# Fitting a minibinder to a Thermotogota nicotinamidase

A proline in a surface loop, with a glutamate beside it, marked the site where a 66-residue minibinder met its target, a nicotinamidase from Thermotogota.

Target sequence: MKALLVVDVQNDFFSPEGVLFNSRFAERIPEIIRAIGKAQDEEQYIITTQDWHKSNDPEFRLFPPHCLQNTWGADLLMGLKRSLNGYHRHIRIYKRYFTAFKETKLDDIFKTNRIQEVSVCGVMLNICILYTCEDLFYREIPTTVLMKASEGPSDEVSKWTYDQLKSVFGVTLA

Starting binder sequence: MVEDLSDEELIEAVEEFARLFSRASGRPPPLDEVRERLRGLSRKVLVIYLIFYADFYGGAEARRRR

A model of the two together, with the target as the first chain:
């Protein structure tokens, strides 16, 4: 079984009204939507992750408060919910850490649904995607990162991250 | 039709929907920052945002009438 992992495609990052909006991320929306459609056509699991912070999260010493639990900013990008509407193999993961595995049900989801390979898209390449791919590597799960549907804070950091993903974690870049 | 709108007309439309969303939810209106963020975006993304807002209001309106 294959899964598409859609990392942190949330209003605070992708909506023009979001606290941490970045135009680089917004420019990936068309390809993220296309990846979701392809995964549905192939009957894959689609696992969306969401940063899901309490107001006192230690991360906020480094970043403005964002993706606060039960707020619009923490919800999936408004139109993304429409793309996923009623899809029977859509699973949501709420996370407090960079990697989608730490203190989540993601390991159980992979085991229960016999997920043996993963494609990854979303943001940010050098943080949540990188560290999630580290955990996928330790689990020996073949991983592909969809470059057209993924983004980091700059071209330089994104290029460095892709080199790390490929050279260190054996990630396929597509 | 959306394909006949200039980039500036698309930006104005998205910004107007953002103001309506803020007003309907009781949130503050969008800052001038929203317009500046939209100026840097490709036409494809502007159209997607317009569709997202239009679908949101269309769905919300239908539910309220029931």
């Amino acid at each position: 079984m294959k899964a598409l992992l859609v990392v942190d495609v949330q209003n605070d990052f992708f909506s023009p009204e979001g606290v941490l909006f970045n135009s680089r991320f917004a420019e990936r929306i068309p390809e993220i939507i296309r990846a979701i459609g392809k995964a549905q056509d192939e009957e894959q699991y689609i696992i969306t992750t969401q940063d899901w912070h309490k107001s006192n999260d230690p991360e906020f010493r480094l970043f403005p408060p964002h993706c606060l639990q039960n707020t619009w900013g923490a919800d999936l990008l408004m139109g993304l919910k429409r793309s996923l509407n009623g899809y029977h193999r859509h699973i949501r993961i709420y996370k407090r850490y960079f990697t989608a595995f730490k203190e989540t049900k993601l390991d159980d989801i992979f085991k229960t649904n016999r997920i043996q390979e993963v494609s990854v898209c979303g943001v940010m390449l050098n943080i949540c995607i990188l560290y999630t791919c580290e955990d996928l590597f330790y689990r020996e799960i073949p991983t592909t990162v969809l470059m057209k549907a993924s983004e980091g804070p700059s071209d330089e950091v994104s290029k460095w991250t892709y080199d790390q993903l490929k050279s260190v974690f054996g990630v396929t870049l597509a | 039709m959306v394909e006949d709108l200039s980039d500036e007309e698309l930006i104005e439309a998205v910004e107007e929907f953002a103001r309506l969303f803020s007003r309907a939810s009781g949130r503050p209106p969008p800052l001038d920052e929203v317009r500046e963020r939209l100026r840097g975006l490709s036409r494809k993304v502007l159209v997607i945002y317009l569709i997202f807002y239009a679908d949101f209001y269309g769905g919300a309106e239908a539910r309220r009438r029931r």

That proline, target P16, lay against the binder's second and third helices. The third helix also crossed a helical stretch of the target around P30 and reached M78 and R82, while the first touched target W72. Every structure and every change in binding described here came from computation, with nothing measured at the bench. Each design added mutations to the current lead, the best sequence up to that point, and was compared with it.

## The P16 loop and the surface around M78

The first design changed R to Q at position 27, R to F at position 37 and K to L at position 44. Binder R27 had grazed target W72, and K44 had rested on target P30. Binder R37 had hydrogen-bonded to the target backbone at P16 and G18 while lying against P16 and F21. Computed binding went down sharply, and the binder could not be placed reliably. Phenylalanine cannot supply arginine's hydrogen bonds, which is one plausible cause.

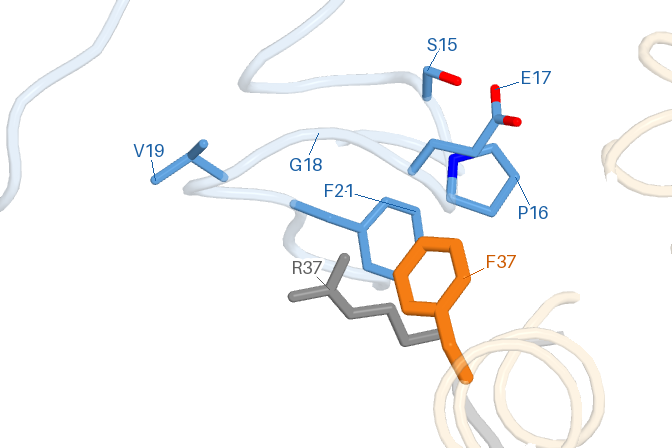
R to F at position 37, laid onto the earlier pose near target P16, G18 and F21, with the old side chain gray, the new one orange and target residues blue. In every panel, a dashed line is a polar contact in that particular model; a bond that most other predictions lack is treated as absent in the text.

Next came S to H at position 25, K to E at position 44 and F to M at position 52. Binder S25 had no steady partner, K44 sat near the like-charged target R34, and F52 touched target I29, I33, L77 and G79. Computed binding went up, making this the current lead. E44 formed a salt bridge with target R34, M52 kept only L77 and G79, and H25 made no steady contact. Turning repulsion into attraction may have helped, though that mutation was not tested alone.

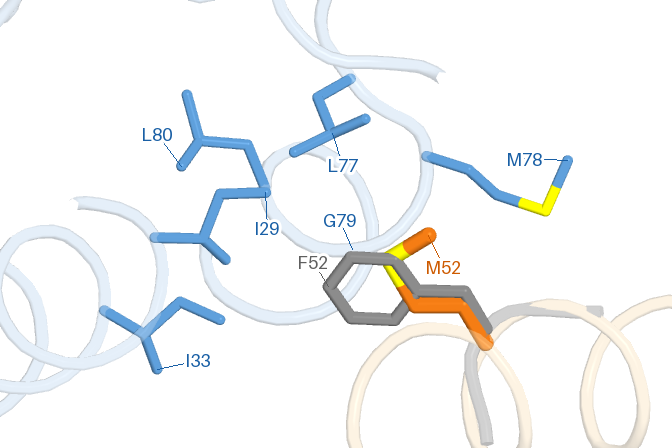
F to M at position 52, with target I29, I33, L77 and G79.

Another design combined A to K at position 18, Y to L at position 49 and D to W at position 55. Binder A18 had brushed target E17, Y49 had hydrogen-bonded to the backbone of target F14 and touched P16 and I29, and D55 had paired with target R82. Computed binding fell steeply. No dependable pose emerged, so the loss of the tyrosine hydroxyl and of the negative charge remained only suspects.

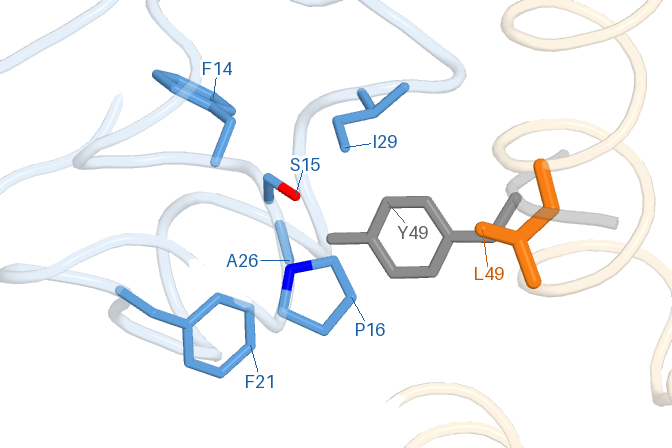
Y to L at position 49, laid onto the earlier pose near target F14, P16 and I29.

A to Y at position 18, S to N at position 22 and Y to N at position 53 all involved neighbors of target E17, which A18 had brushed and S22 and Y53 had hydrogen-bonded. Computed binding was essentially unchanged, and the current lead stayed. N22 kept its hydrogen bond, Y18 lay against target P16 and E17, and N53 touched target M78 instead of E17. New packing may have offset the lost bond.

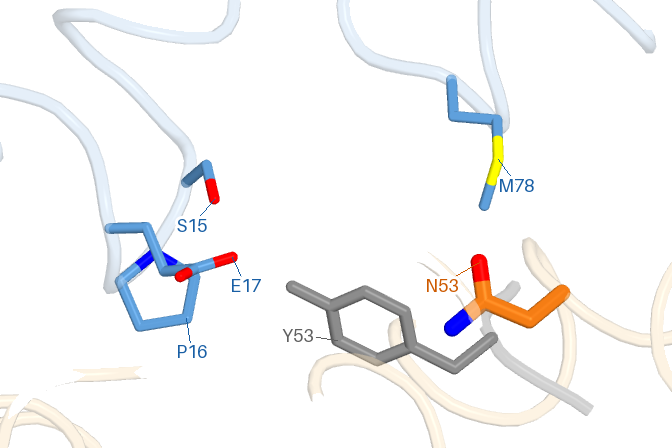
Y to N at position 53, with target P16, E17 and M78.

S to N at position 22 returned alongside S to R at position 42 and M to T at position 52. Binder S22 had bonded to target E17, S42 had held target E27 through backbone and side-chain hydrogen bonds, and M52 had covered target L77 and G79. Computed binding dropped a long way, leaving no trustworthy pose. Since N22 had been tolerated in other company, the bulky arginine or the short, branched threonine seemed the likelier cause.

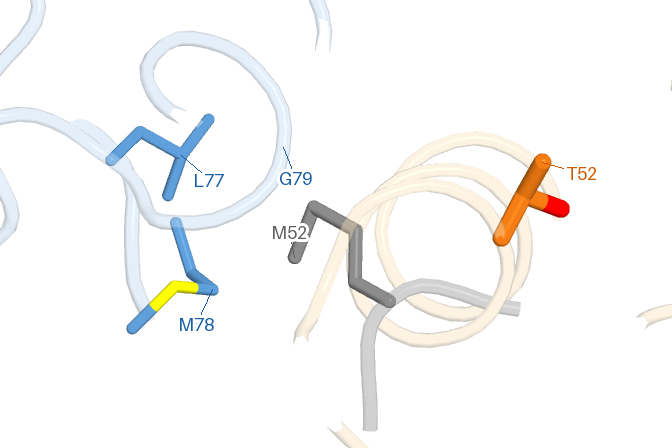
M to T at position 52, with target L77, M78 and G79.

The following design made V to A at position 34, L to I at position 41 and Y to F at position 53. Binder V34 had touched target P16 and E17, L41 had lain on target F21, S23 and E27, and Y53 had bonded to E17. Computed binding went down. On the target, A34 kept only P16, I41 kept F21 and S23, and F53, lacking a hydroxyl, rested on M78. Binder S22 also lost its bond, suggesting that a looser hold on E17 contributed.

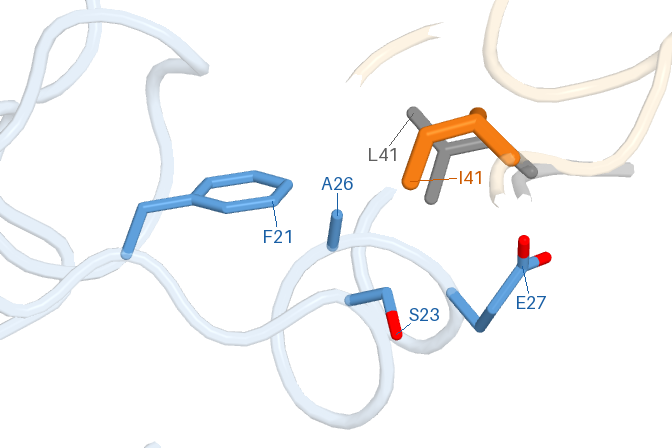
L to I at position 41, with target F21, S23 and E27.

S to E at position 22, E to D at position 44 and M to L at position 52 came together. The old residues had respectively engaged target E17, P30 and R34, and L77 and G79. The result was a large fall in computed binding. E22 had no steady partner, the shorter D44 only grazed target P30, and L52 retained just G79. Repulsion between binder E22 and target E17 probably added to the cost of the thinner packing.

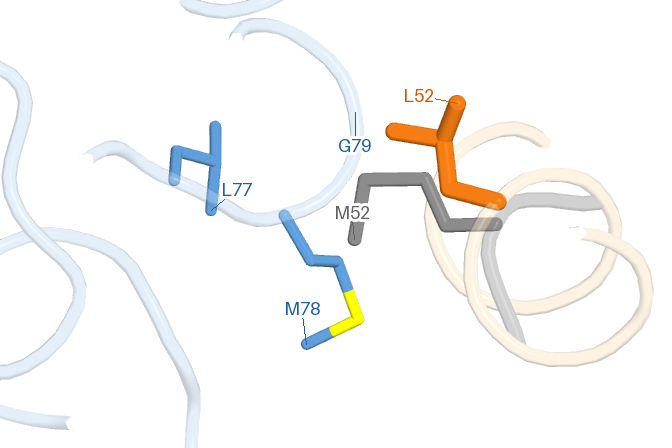
M to L at position 52, with target L77, M78 and G79.

## The target helices at P30 and R82

The next mutations were V to I at position 14, F to N at position 21 and V to I at position 45. Binder V14 had no steady target contact, binder F21 had leaned on target W72 and M78, and V45 had sat against target A26, E27 and P30. Computed binding rose, and this design became the current lead. N21 hydrogen-bonded to target E17 while still touching W72, which binder H25 now also reached. I45 kept the same neighbors, and I14 still had none on the target. Either the new bond or a fuller fit by isoleucine could explain the gain.

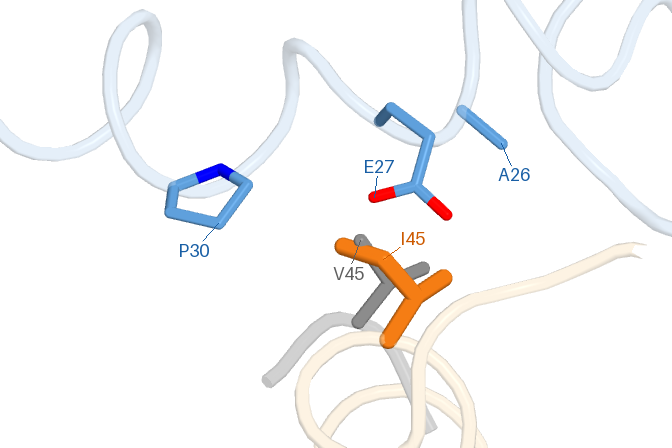
V to I at position 45, with target A26, E27 and P30.

Toward the binder's C-terminus, a design changed D to E at position 55, F to E at position 56 and A to P at position 62. D55 had formed a salt bridge with target R82, F56 had touched target M78, and A62 had no steady partner. Computed binding went up, and all three mutations joined the current lead. E56 now made the salt bridge while still lying on M78, E55 met R82 through packing and a backbone hydrogen bond, and P62 stayed unengaged. Glutamate plausibly suited position 56 because its carbons can rest on methionine while its charged tip reaches arginine.

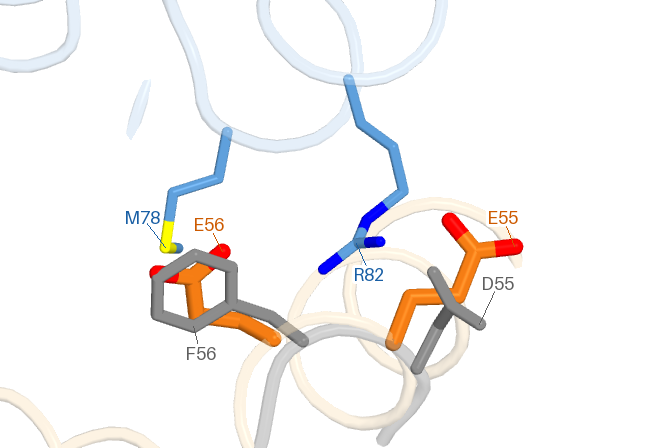
D to E at position 55 and F to E at position 56, with target M78 and R82.

## Target E17, F21 and their surroundings

R to Y at position 37, L to H at position 41 and E to L at position 44 followed. Binder R37 had bonded to the backbone of target P16 and G18, L41 had covered target F21 and S23, and E44 by now touched only target P30. Computed binding went down heavily. Y37 lay on target F21 and S23 without the backbone bonds, H41 met S23 and E27, and L44 stayed on P30. Binder A18, S22 and R27 all lost hold of target E17, hinting that the whole loop was less well seated.

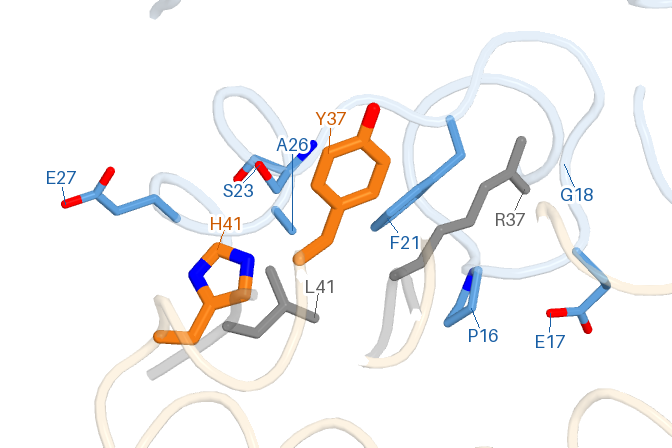
R to Y at position 37 and L to H at position 41, with target P16, G18, F21 and S23.

One design combined N to H at position 21, R to E at position 27 and L to K at position 41. Binder N21 had hydrogen-bonded to target E17, R27 had salt-bridged to it and touched W72, and L41 had rested on target F21 and S23. Computed binding sank far below that of the current lead. H21 bonded to target W72 and K41 to target S23 and E27, but binder E27 had no steady partner and binder S42 lost its hydrogen bonds. The new polar contacts apparently did not repay those lost.

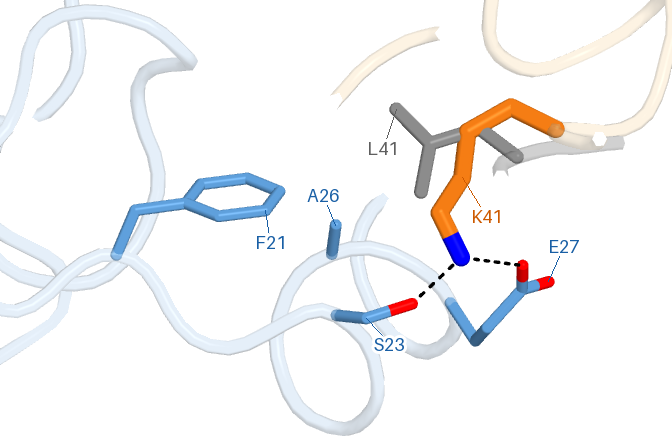
L to K at position 41, with target F21, S23 and E27.

L to V at position 38, E to V at position 44 and E to N at position 56 shortened side chains that had touched, respectively, target P16, P30, and M78 with R82. Computed binding declined. V38 kept target P16, V44 hardly reached P30, and the neutral N56 kept M78 but lost the salt bridge. That loss may have mattered, as may the release of target E17 by binder S22 and R27.

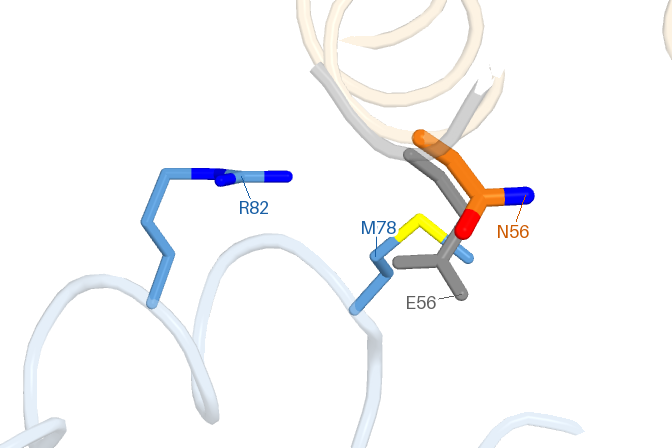
E to N at position 56, with target M78 and R82.

L to V at position 38 reappeared with S to Y at position 22 and L to M at position 41. Binder L38 had touched target P16, S22 had bonded to target E17, and L41 had covered target F21 and S23. Computed binding dropped sharply. V38 and M41 kept those contacts, with M41 adding target A26, but Y22 found no steady partner. Binder A18, N21 and R27 also lost contacts with E17, so tyrosine may have been too large for that cluster.

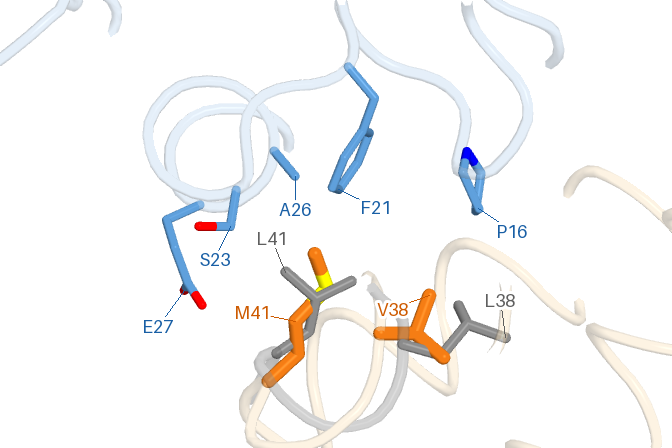
L to M at position 41 and L to V at position 38, with target P16, F21, S23 and A26.

Then came R to K at position 37, Y to N at position 53 and E to T at position 55. The old residues had made hydrogen bonds with the target's P16 and G18 backbone, E17 and R82, respectively. A large decrease in computed binding followed. None of those bonds survived: K37 lay on target F21, N53 skimmed M78, and T55 merely rested on R82. Lysine preserves the charge, so arginine's reach and forked hydrogen-bonding tip may be what position 37 needed.

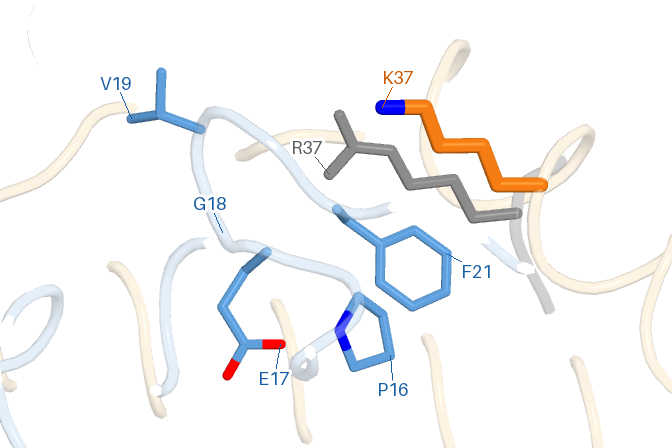
R to K at position 37, with target P16, G18 and F21.

A further design made N to F at position 21, I to T at position 48 and E to Y at position 56. Binder N21 had bonded to target E17, I48 had pressed on target I29 and P30, and E56 had engaged target M78 and R82. Computed binding went down steeply. Binder F21 returned to target W72 and M78, T48 scarcely reached its neighbors, and Y56 kept only M78. Losses in three separate regions probably added up.

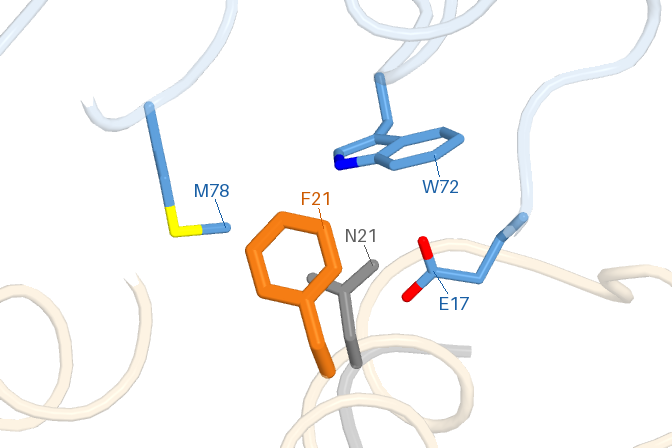
N to F at position 21, with target E17, W72 and M78.

P to H at position 30, R to W at position 37 and L to Y at position 41 introduced aromatic rings. Binder P30 had grazed target E17, R37 had bonded to the target's loop backbone, and L41 had touched target F21 and S23. Computed binding fell by a wide margin. H30 brushed the loop, W37 covered target P16, F21 and S23, and Y41 met target S23, A26 and E27. This packing seemingly could not replace the backbone bonds and the E17 contacts that also disappeared.

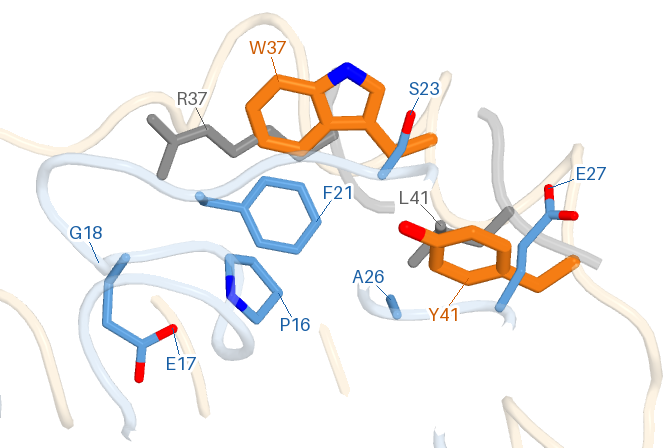
R to W at position 37 and L to Y at position 41, with target P16, G18, F21 and E27.

## Along the binder's third helix

L to A at position 41 was joined by M to F at position 52 and E to Y at position 56. Binder L41 had covered target F21 and S23, M52 had lain along target L77, M78 and G79, and E56 had engaged target M78 and R82. Computed binding went down. F52 added target I29 and I33, Y56 touched W72 and M78 without a salt bridge, and A41 only grazed target E27. The wider aromatic contacts apparently did not make up for the missing leucine and charge.

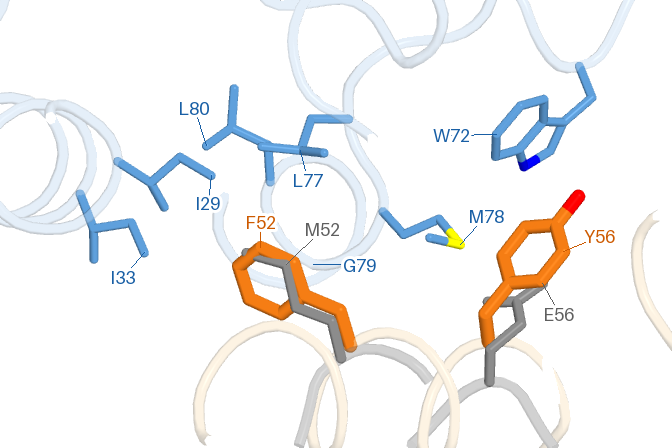
M to F at position 52 and E to Y at position 56, with target I29, I33, W72 and M78.

Another combination was N to S at position 21, V to I at position 47 and Y to V at position 49. Binder N21 had bonded to and lain against target E17, V47 had no steady contact, and Y49 had bonded to the backbone of target F14 while touching P16 and I29. Computed binding decreased. S21 kept its hydrogen bond, I47 remained unengaged, and V49 touched only target P16. Losing tyrosine's reach and hydroxyl was a likely cause, consistent with the earlier design carrying leucine there.

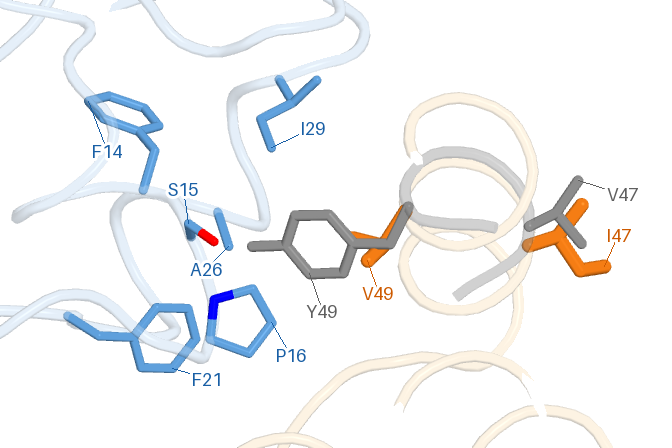
Y to V at position 49 and V to I at position 47, with target F14, P16 and I29.

## The interface as a whole

The best design was the one that introduced E55, E56 and P62, having inherited H25, E44 and M52, and then I14, N21 and I45. Its computed binding was far above that of the start, and its interface was predicted with confidence.

Final binder sequence: MVEDLSDEELIEAIEEFARLNSRAHGRPPPLDEVRERLRGLSREILVIYLIMYAEEYGGAEPRRRR

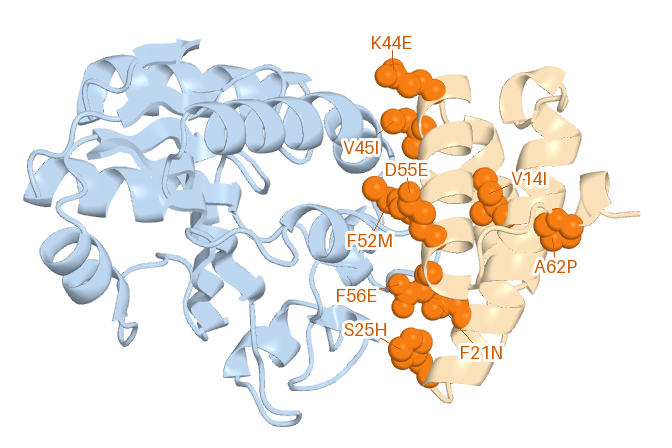
The final complex, with the target pale blue, the binder pale orange and side chains that differ from the start shown as orange spheres.

Because mutations always came in groups, preferences at single positions are inferences. The predictions favor a binder that holds the target's P16 loop with hydrogen bonds: arginine at position 37 and tyrosine at 49 for its backbone, and binder N21, S22, R27 and Y53 around target E17, with some latitude at 53. They also favor leucine at 41 against target F21, serine at 42 beside target E27, aliphatic side chains at 34 and 38 on target P16, and isoleucines at 45 and 48 around target P30. Methionine at 52 and glutamates at 55 and 56 suit the surface from target L77 to R82, and glutamate at 44 avoids a like charge near target R34.

They disfavor acidic residues beside target E17, a bulky ring at position 22, shortened side chains at 48 and 49, and loss of the charge at 56. Most consistently, they disfavor trading the hydrogen bonds of binder R37 for packing alone.